Researcher: The target is a HicA family addiction module toxin from Poribacteria bacterium.

Target sequence: MAISSREVIKRLRKEKWMLVHVVGSYHHYKHPNKPGRVTVPHPKKDLRRQTLLSICRQAGWNGWDPNWRKRKKSTRGVLCIGITLL

Starting minibinder: SDEEIEREIKRIYERARRAGGEYEEAGADFARRKVRELLEEFGEDPDDVFIELTEAIVRALERLGIRDEAVRDALNMAILEALEEAEAEAQ

Predicted starting complex, target first:
């Protein structure tokens, strides 16, 4: 399952990371409320696993979640399985 | 279009300098207009707009010698906000 730099940057945008530098292919992002930077090589259609894991560590993600867009809205409270059976 | 973006940023920066450094409003207006243009007139994907426009802005500021982080951050924040507004309107 190939993860592109575009997909990574898409998540960074949704989490409010801002581009601050570009050096060669390396795009450096900062978050206004978090320390540190996330460095993403772009464009890359297929990020190496080690590169992807490094990006995740920099961004504070626990590995790459391929379903990062779908999480949290419905699974915890509203669609608790017990409630839907009522 | 990188050349157009650089030209507009230069104009905004020079006018704001004469007026005492009021970059945030003019930069936000530019970001909103450009985001709407790319999304609506050119039909670009919001994620491509984010990538392309933020790259163009960073490059333009570097070429113009503008090193003020507040200017860069204001433009970037305006782009994020404009994209969020456009996505909310589509829902």

Modeller: All structures and binding changes here are computed, not measured, and reflect how a prediction model judges each variant's interface.

Researcher: With the starting binder as the template, what do Pro46→Ser in helix 3 and Arg72→Ile in helix 4 do?

Modeller: They are expected to hurt. Position 46 still only grazes target Arg13, and Ile72 rests against target Val20 as the arginine does. The cost may be indirect, since binder Asp47 loses its salt bridge to target Lys10.

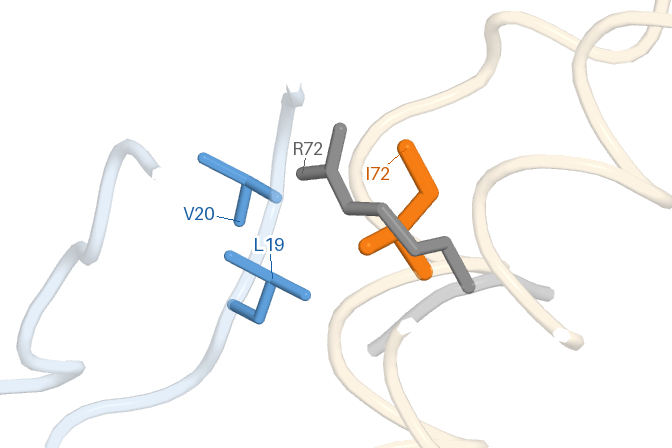
Arg72→Ile beside target Leu19 and Val20, with the old side chain gray, the new one orange and target residues blue. These views use one predicted model apiece and draw its polar contacts as dashes; the description keeps to bonds found in a majority of the models.

Researcher: What about Phe50→Asp in helix 3 with Glu87→Asp in helix 4?

Modeller: That variant is a poorer predicted binder. Asp50 forms a salt bridge with target Arg13 but gives up the ring's packing against target Ile9 and Tyr29. The shorter Asp87 loses the bridges to target Arg13 and Lys14. The new charge pair apparently cannot repay these losses.

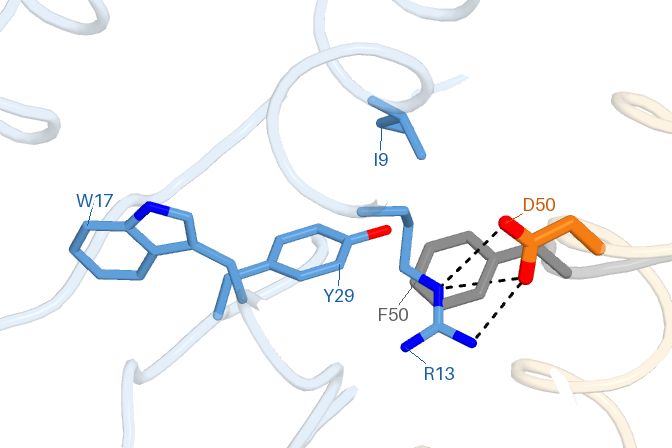
Phe50→Asp among target Ile9, Arg13, Trp17 and Tyr29.

Researcher: And Phe50→Trp with Glu55→His, both in helix 3?

Modeller: The pair is expected to hurt. Tryptophan leaves target Ile9 and Tyr29 for Met18, perhaps being too bulky for the original site. His55 lies against target Val22 and His27 but lacks the glutamate's hydrogen bond to His27.

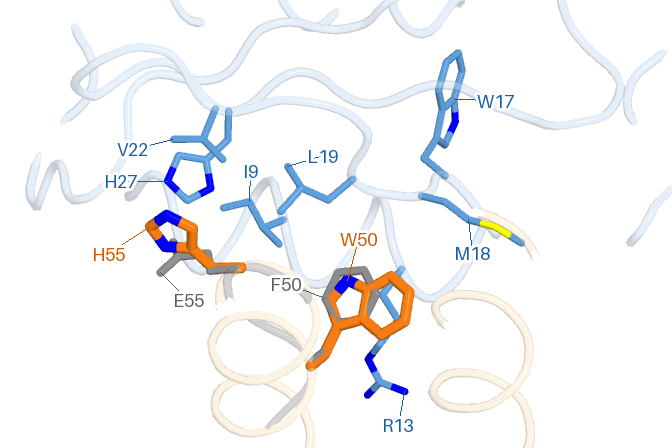
Phe50→Trp and Glu55→His with target Ile9, Arg13, Met18, Val22 and His27.

Researcher: How do Phe50→Arg, Thr54→Val, Asn76→Val and Leu80→Lys fare together?

Modeller: They make a far poorer predicted binder, with no reliable placement on the target. Phe50 and Leu80 both touch target Arg13 in the template, so positive charges there probably repel it. Valine also cannot supply Asn76's side-chain hydrogen bond to the backbone of target Leu19.

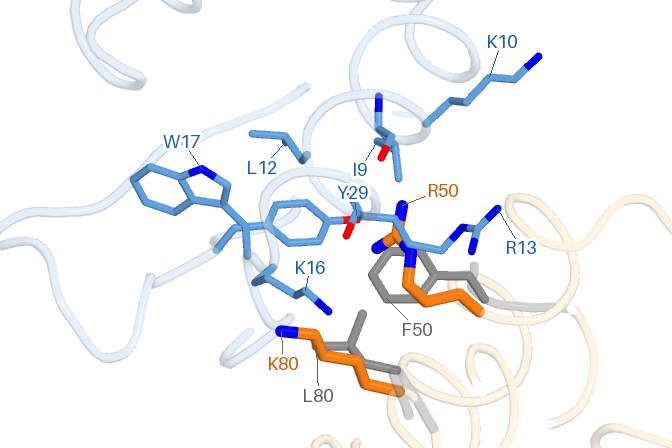
Phe50→Arg and Leu80→Lys overlaid on the template's pose, near target Ile9, Arg13 and Lys16.

Researcher: What happens with Ile51→Phe and Arg72→Phe?

Modeller: These are expected to hurt greatly, and the binding position becomes uncertain. In the template, Ile51 fits against target Ile9 and His42, and Arg72 against target Val20. Rigid rings may crowd either site.

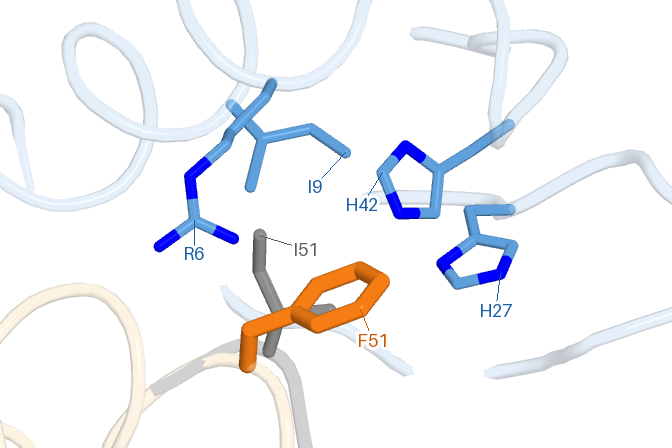
Ile51→Phe near target Arg6, Ile9, His27 and His42.

Researcher: Suppose the edits are Phe50→Lys, Ile51→Gln, Glu62→Lys and Glu87→Val?

Modeller: The result is a much poorer predicted binder that cannot be placed with confidence. Glu62 only brushes target His21, so the likelier causes are making both hydrophobic partners of target Ile9 polar and removing the acid that pairs with target Arg13 and Lys14.

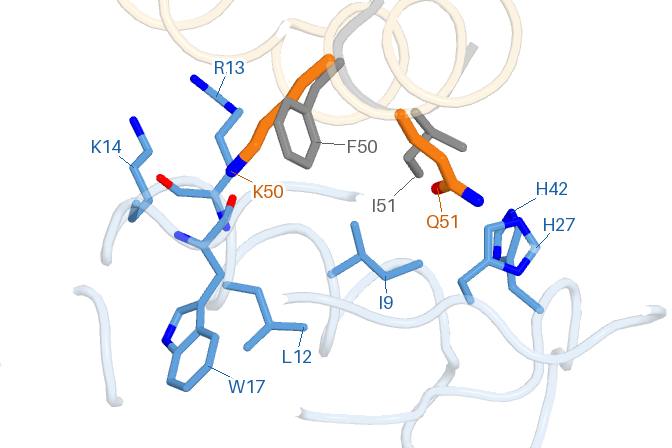
Phe50→Lys and Ile51→Gln overlaid on the template's pose, near target Ile9, Arg13 and His42.

Researcher: What about Asp47→Gly, Asn76→Ser, Glu84→Ser and Glu87→Lys?

Modeller: Together they are expected to hurt badly, leaving no dependable pose. In the template, the three acids bridge to target Lys10, Arg13, Lys14 and Lys16. Removing two charges and reversing the third probably undoes the attraction to that basic surface.

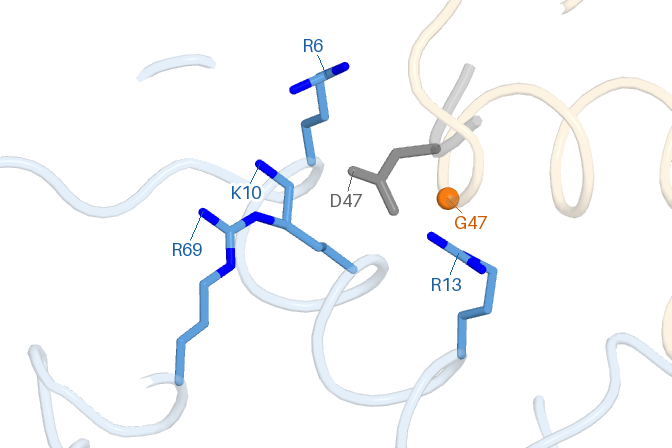
Asp47→Gly overlaid on the template's pose, near target Arg6, Lys10 and Arg13.

Researcher: And Asp47→Glu, Phe50→Ala, Asp73→Gly and Leu80→Met?

Modeller: This is a far poorer predicted binder. Ala50 loses target Ile9 and Tyr29, Gly73 hardly reaches target Met18, and Met80 keeps target Lys16 and Met18 but loses Arg13. Glu47 trades the bridge to target Arg13 for one to Arg69. Thinner packing across both helices is a plausible cause.

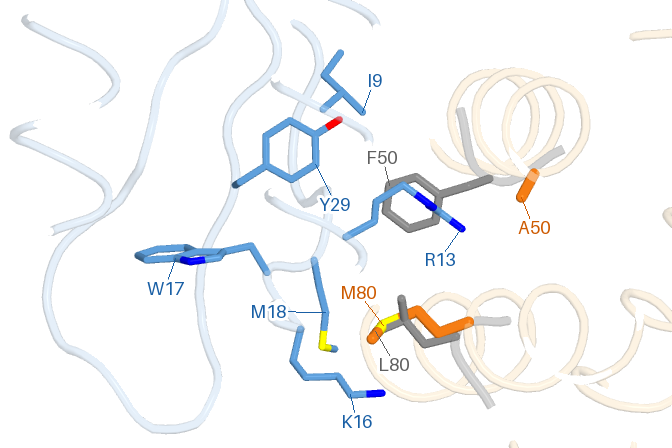
Leu80→Met and Phe50→Ala with target Ile9, Arg13, Lys16, Met18 and Tyr29.

Researcher: How do Pro46→Val and Thr54→Ser, both in helix 3, fare?

Modeller: They are expected to help, and this variant becomes the template. Val46 grazes target Arg13 as the proline does, and Ser54 keeps the contact with target Leu19 despite losing a methyl group. The contacts explain neither the gain nor which edit provides it.

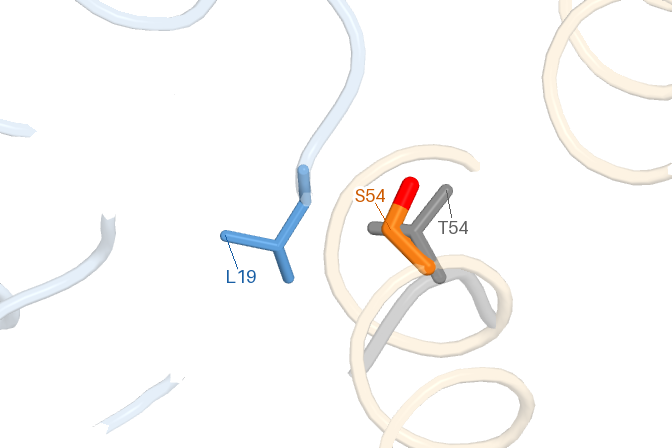
Thr54→Ser beside target Leu19.

Researcher: What do Phe50→Met and Glu55→Asp do to this template?

Modeller: They yield a much poorer predicted binder, whose pose is uncertain. Methionine is hydrophobic but lacks the flat ring that lies against target Ile9, Arg13 and Tyr29. Aspartate keeps the charge but may be too short to hydrogen-bond with target His27.

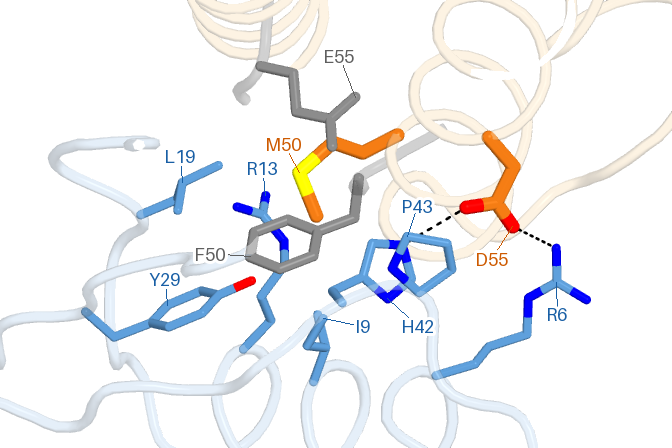
Phe50→Met and Glu55→Asp with target Ile9, Arg13, Leu19, Tyr29 and His42.

Researcher: What about Val58→Ala in helix 3 with Glu87→Leu?

Modeller: That combination is expected to hurt severely, and no trustworthy pose emerges. Alanine offers less surface where Val58 meets target Leu19 and Val20, while leucine cannot form Glu87's salt bridges to target Arg13 and Lys14.

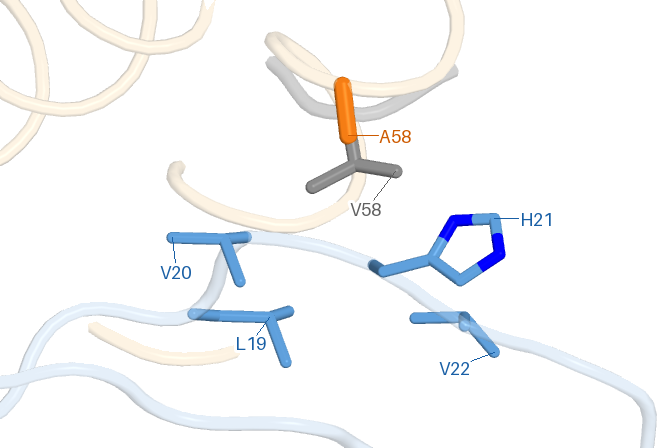
Val58→Ala overlaid on the template's pose, near target Leu19, Val20, His21 and Val22.

Researcher: And Ile9→Val in the binder's helix 1, with Arg72→Gln, Asp73→Thr and Glu89→Ala in helix 4?

Modeller: This is a better predicted binder, so all four edits join the template. Gln72 stays against target Val20 and adds a hydrogen bond to its backbone, a role that suits an amide. Thr73 keeps the contact with target Met18, and binder positions 9 and 89 have no lasting contact before or after. The new bond may contribute, but no variant isolates it.

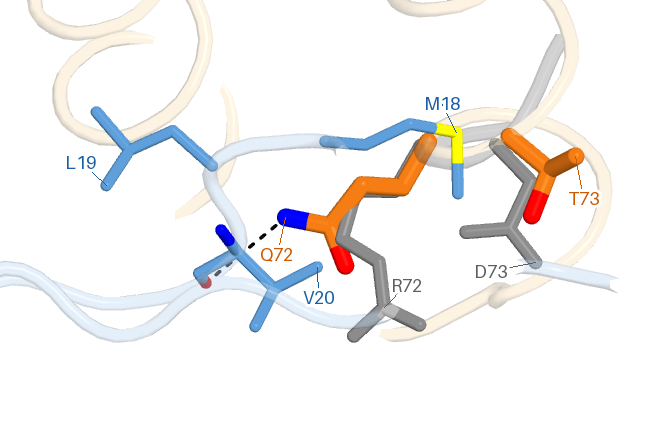
Arg72→Gln and Asp73→Thr beside target Met18, Leu19 and Val20.

Researcher: What comes of Val46→Gln with Glu87→Asp?

Modeller: They are expected to hurt a great deal. Position 46 still just brushes target Arg13, while Asp87 keeps the bridge to target Lys14 but loses the one to Arg13. That suggests glutamate's reach matters, though Gln46 may share the blame.

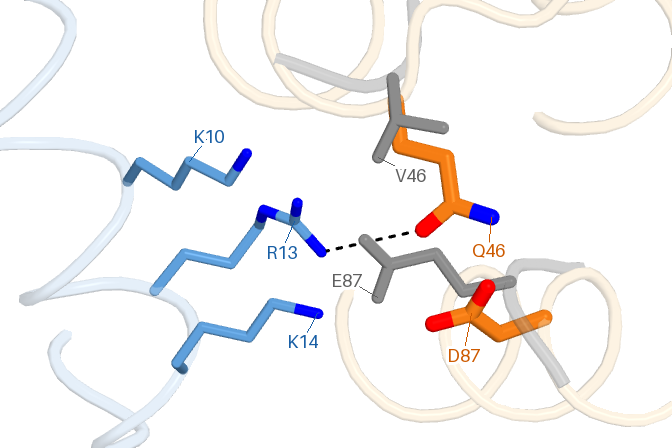
Glu87→Asp and Val46→Gln with target Lys10, Arg13 and Lys14.

Researcher: And Val46→His with Asp47→Glu?

Modeller: The variant is a poorer predicted binder. His46 remains at the fringe of target Arg13. Glu47 still bridges to Arg13 and touches target Lys10, but the salt bridge to that lysine is gone, perhaps because the longer chain misplaces the charge.

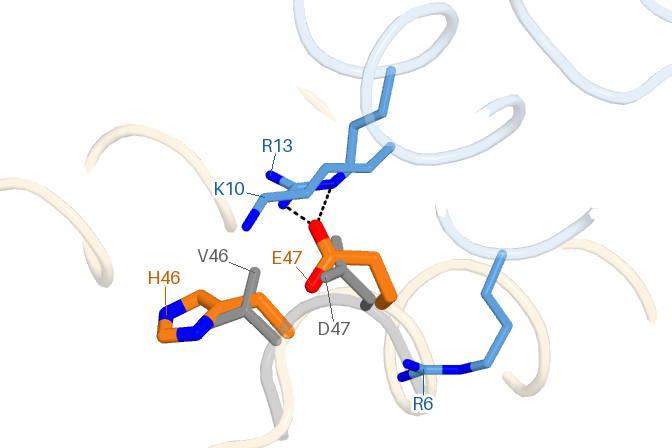
Asp47→Glu and Val46→His with target Arg6, Lys10 and Arg13.

Researcher: How about Asp47→Arg and Ser54→Asn?

Modeller: These edits are expected to hurt greatly, and the binder has no reliable position. Arginine puts a positive charge where aspartate pairs with target Lys10 and Arg13, so repulsion is likely. Asparagine also brings a larger polar group to the site beside target Leu19.

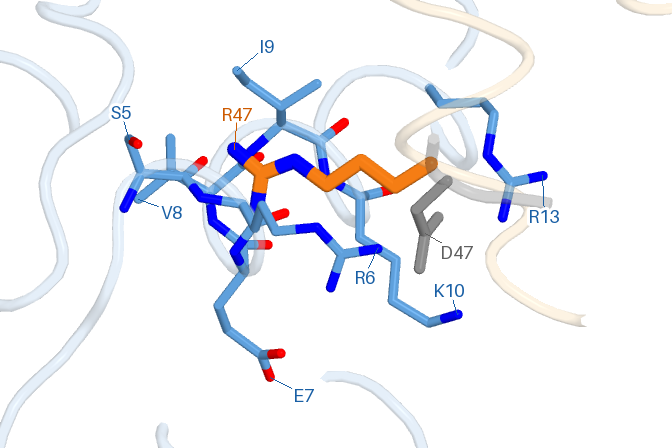
Asp47→Arg overlaid on the template's pose, near target Arg6, Lys10 and Arg13.

Researcher: What if Asp47→Gln, Asp48→Glu, Phe50→Val and Glu87→Pro come together?

Modeller: They give a far poorer predicted binder with an unresolved pose. Glu48 retains the charge that pairs with target Arg6, but positions 47 and 87 lose theirs and position 50 loses its ring. All three contact target Arg13 in the template. Proline may also disturb helix 4.

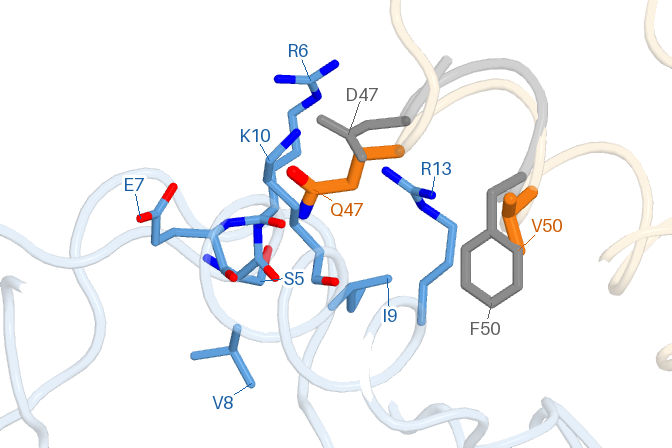
Asp47→Gln and Phe50→Val overlaid on the template's pose, near target Ile9, Lys10 and Arg13.

Researcher: And Asp47→Glu with Ser54→Ile?

Modeller: The pair is expected to hurt badly, and the binder's placement is unclear. Glutamate may fit target Lys10 and Arg13 less well than aspartate. Isoleucine seems a natural partner for target Leu19, but could be too large for the space serine occupies.

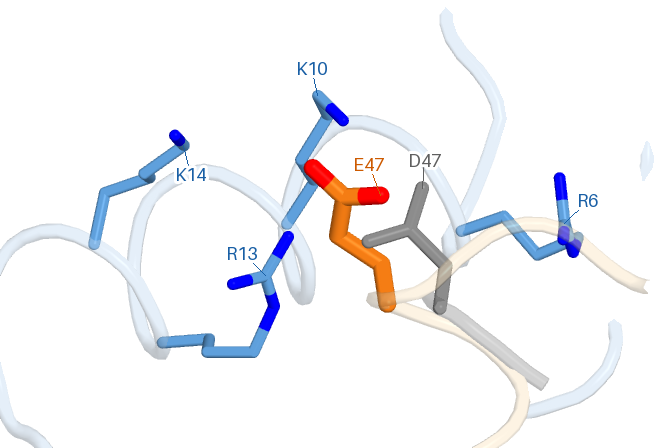
Asp47→Glu overlaid on the template's pose, near target Arg6, Lys10, Arg13 and Lys14.

Researcher: What do Glu55→Thr in helix 3 and Leu83→Gln in helix 4 do?

Modeller: They make a much poorer predicted binder. Thr55 loses the hydrogen bond to target His27 and only skims that residue. Gln83 turns a faint contact with target Arg13 into a hydrogen bond, and binder Asn76 regains a bond to target Leu19's backbone that the template lacks. The loss at His27 may outweigh these gains.

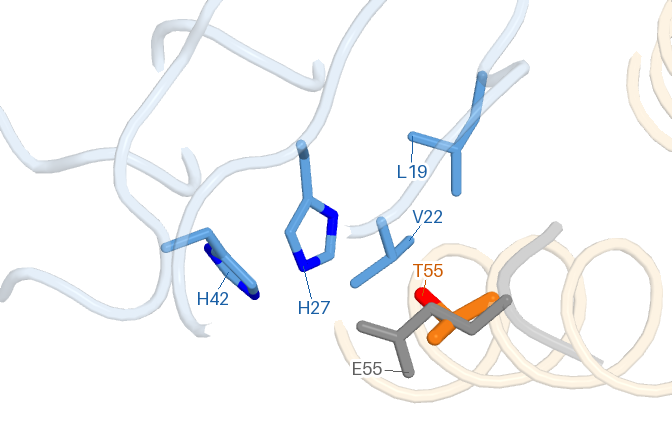
Glu55→Thr with target Leu19, Val22, His27 and His42.

Researcher: How about Gly27→Ala in the binder's helix 2 and Gly65→Arg in a loop?

Modeller: They are expected to help, and both enter the template. Neither position has a lasting target contact before or after, so the contacts do not explain the gain. Replacing flexible glycines may steady the binder's fold, particularly with alanine in a helix.

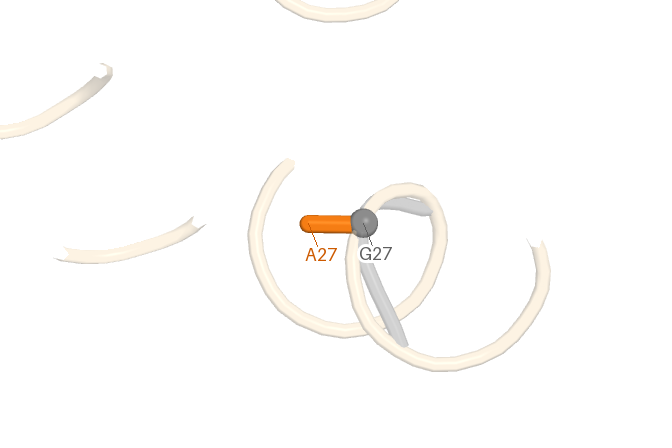
Gly27→Ala in the binder, with no target residue close enough to draw.

Researcher: Which design is best overall?

Modeller: That latest variant, a far better predicted binder than the start. It carries Ile9→Val, Gly27→Ala, Pro46→Val, Thr54→Ser, Gly65→Arg, Arg72→Gln, Asp73→Thr and Glu89→Ala, and its interface is modelled with confidence.

Final sequence: SDEEIEREVKRIYERARRAGGEYEEAAADFARRKVRELLEEFGEDVDDVFIELSEAIVRALERLRIRDEAVQTALNMAILEALEEAEAAAQ

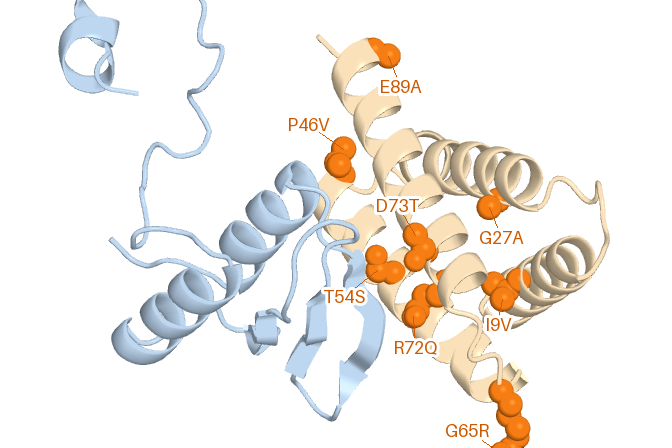
The final complex, with the target pale blue, the binder pale orange and side chains that differ from the start as orange spheres.

Researcher: So what does this target want from a binder?

Modeller: The predictions favor acids facing the target's basic residues. On the binder, Asp45 and Asp48 pair with target Arg6, Asp47 with Lys10 and Arg13, Glu84 with Lys16, and Glu87 with Arg13 and Lys14. Length appears to matter too, with aspartate preferred at 47 and glutamate at 87.

They also favor closely fitted hydrophobic side chains: binder Phe50 against target Ile9, Arg13 and Tyr29, Ile51 against Ile9 and His42, Val58 against Leu19 through His21, and Leu80 against Arg13 and Lys16. Along the target's strands, the best design has a small Ser54 beside Leu19 and hydrogen bonds from Glu55 to His27 and from Gln72 to Val20's backbone. Binder Thr73, Asn76 and Met77 cover target Met18.

The predictions argue against replacing Phe50, Ile51 or Glu55, putting bulkier residues at 54, removing the interface acids, or bringing positive charge near target Arg13. Every variant combines edits, so these single-position preferences are inferences. The predicted gains all come from keeping the central contacts while making modest changes beside them or away from the interface.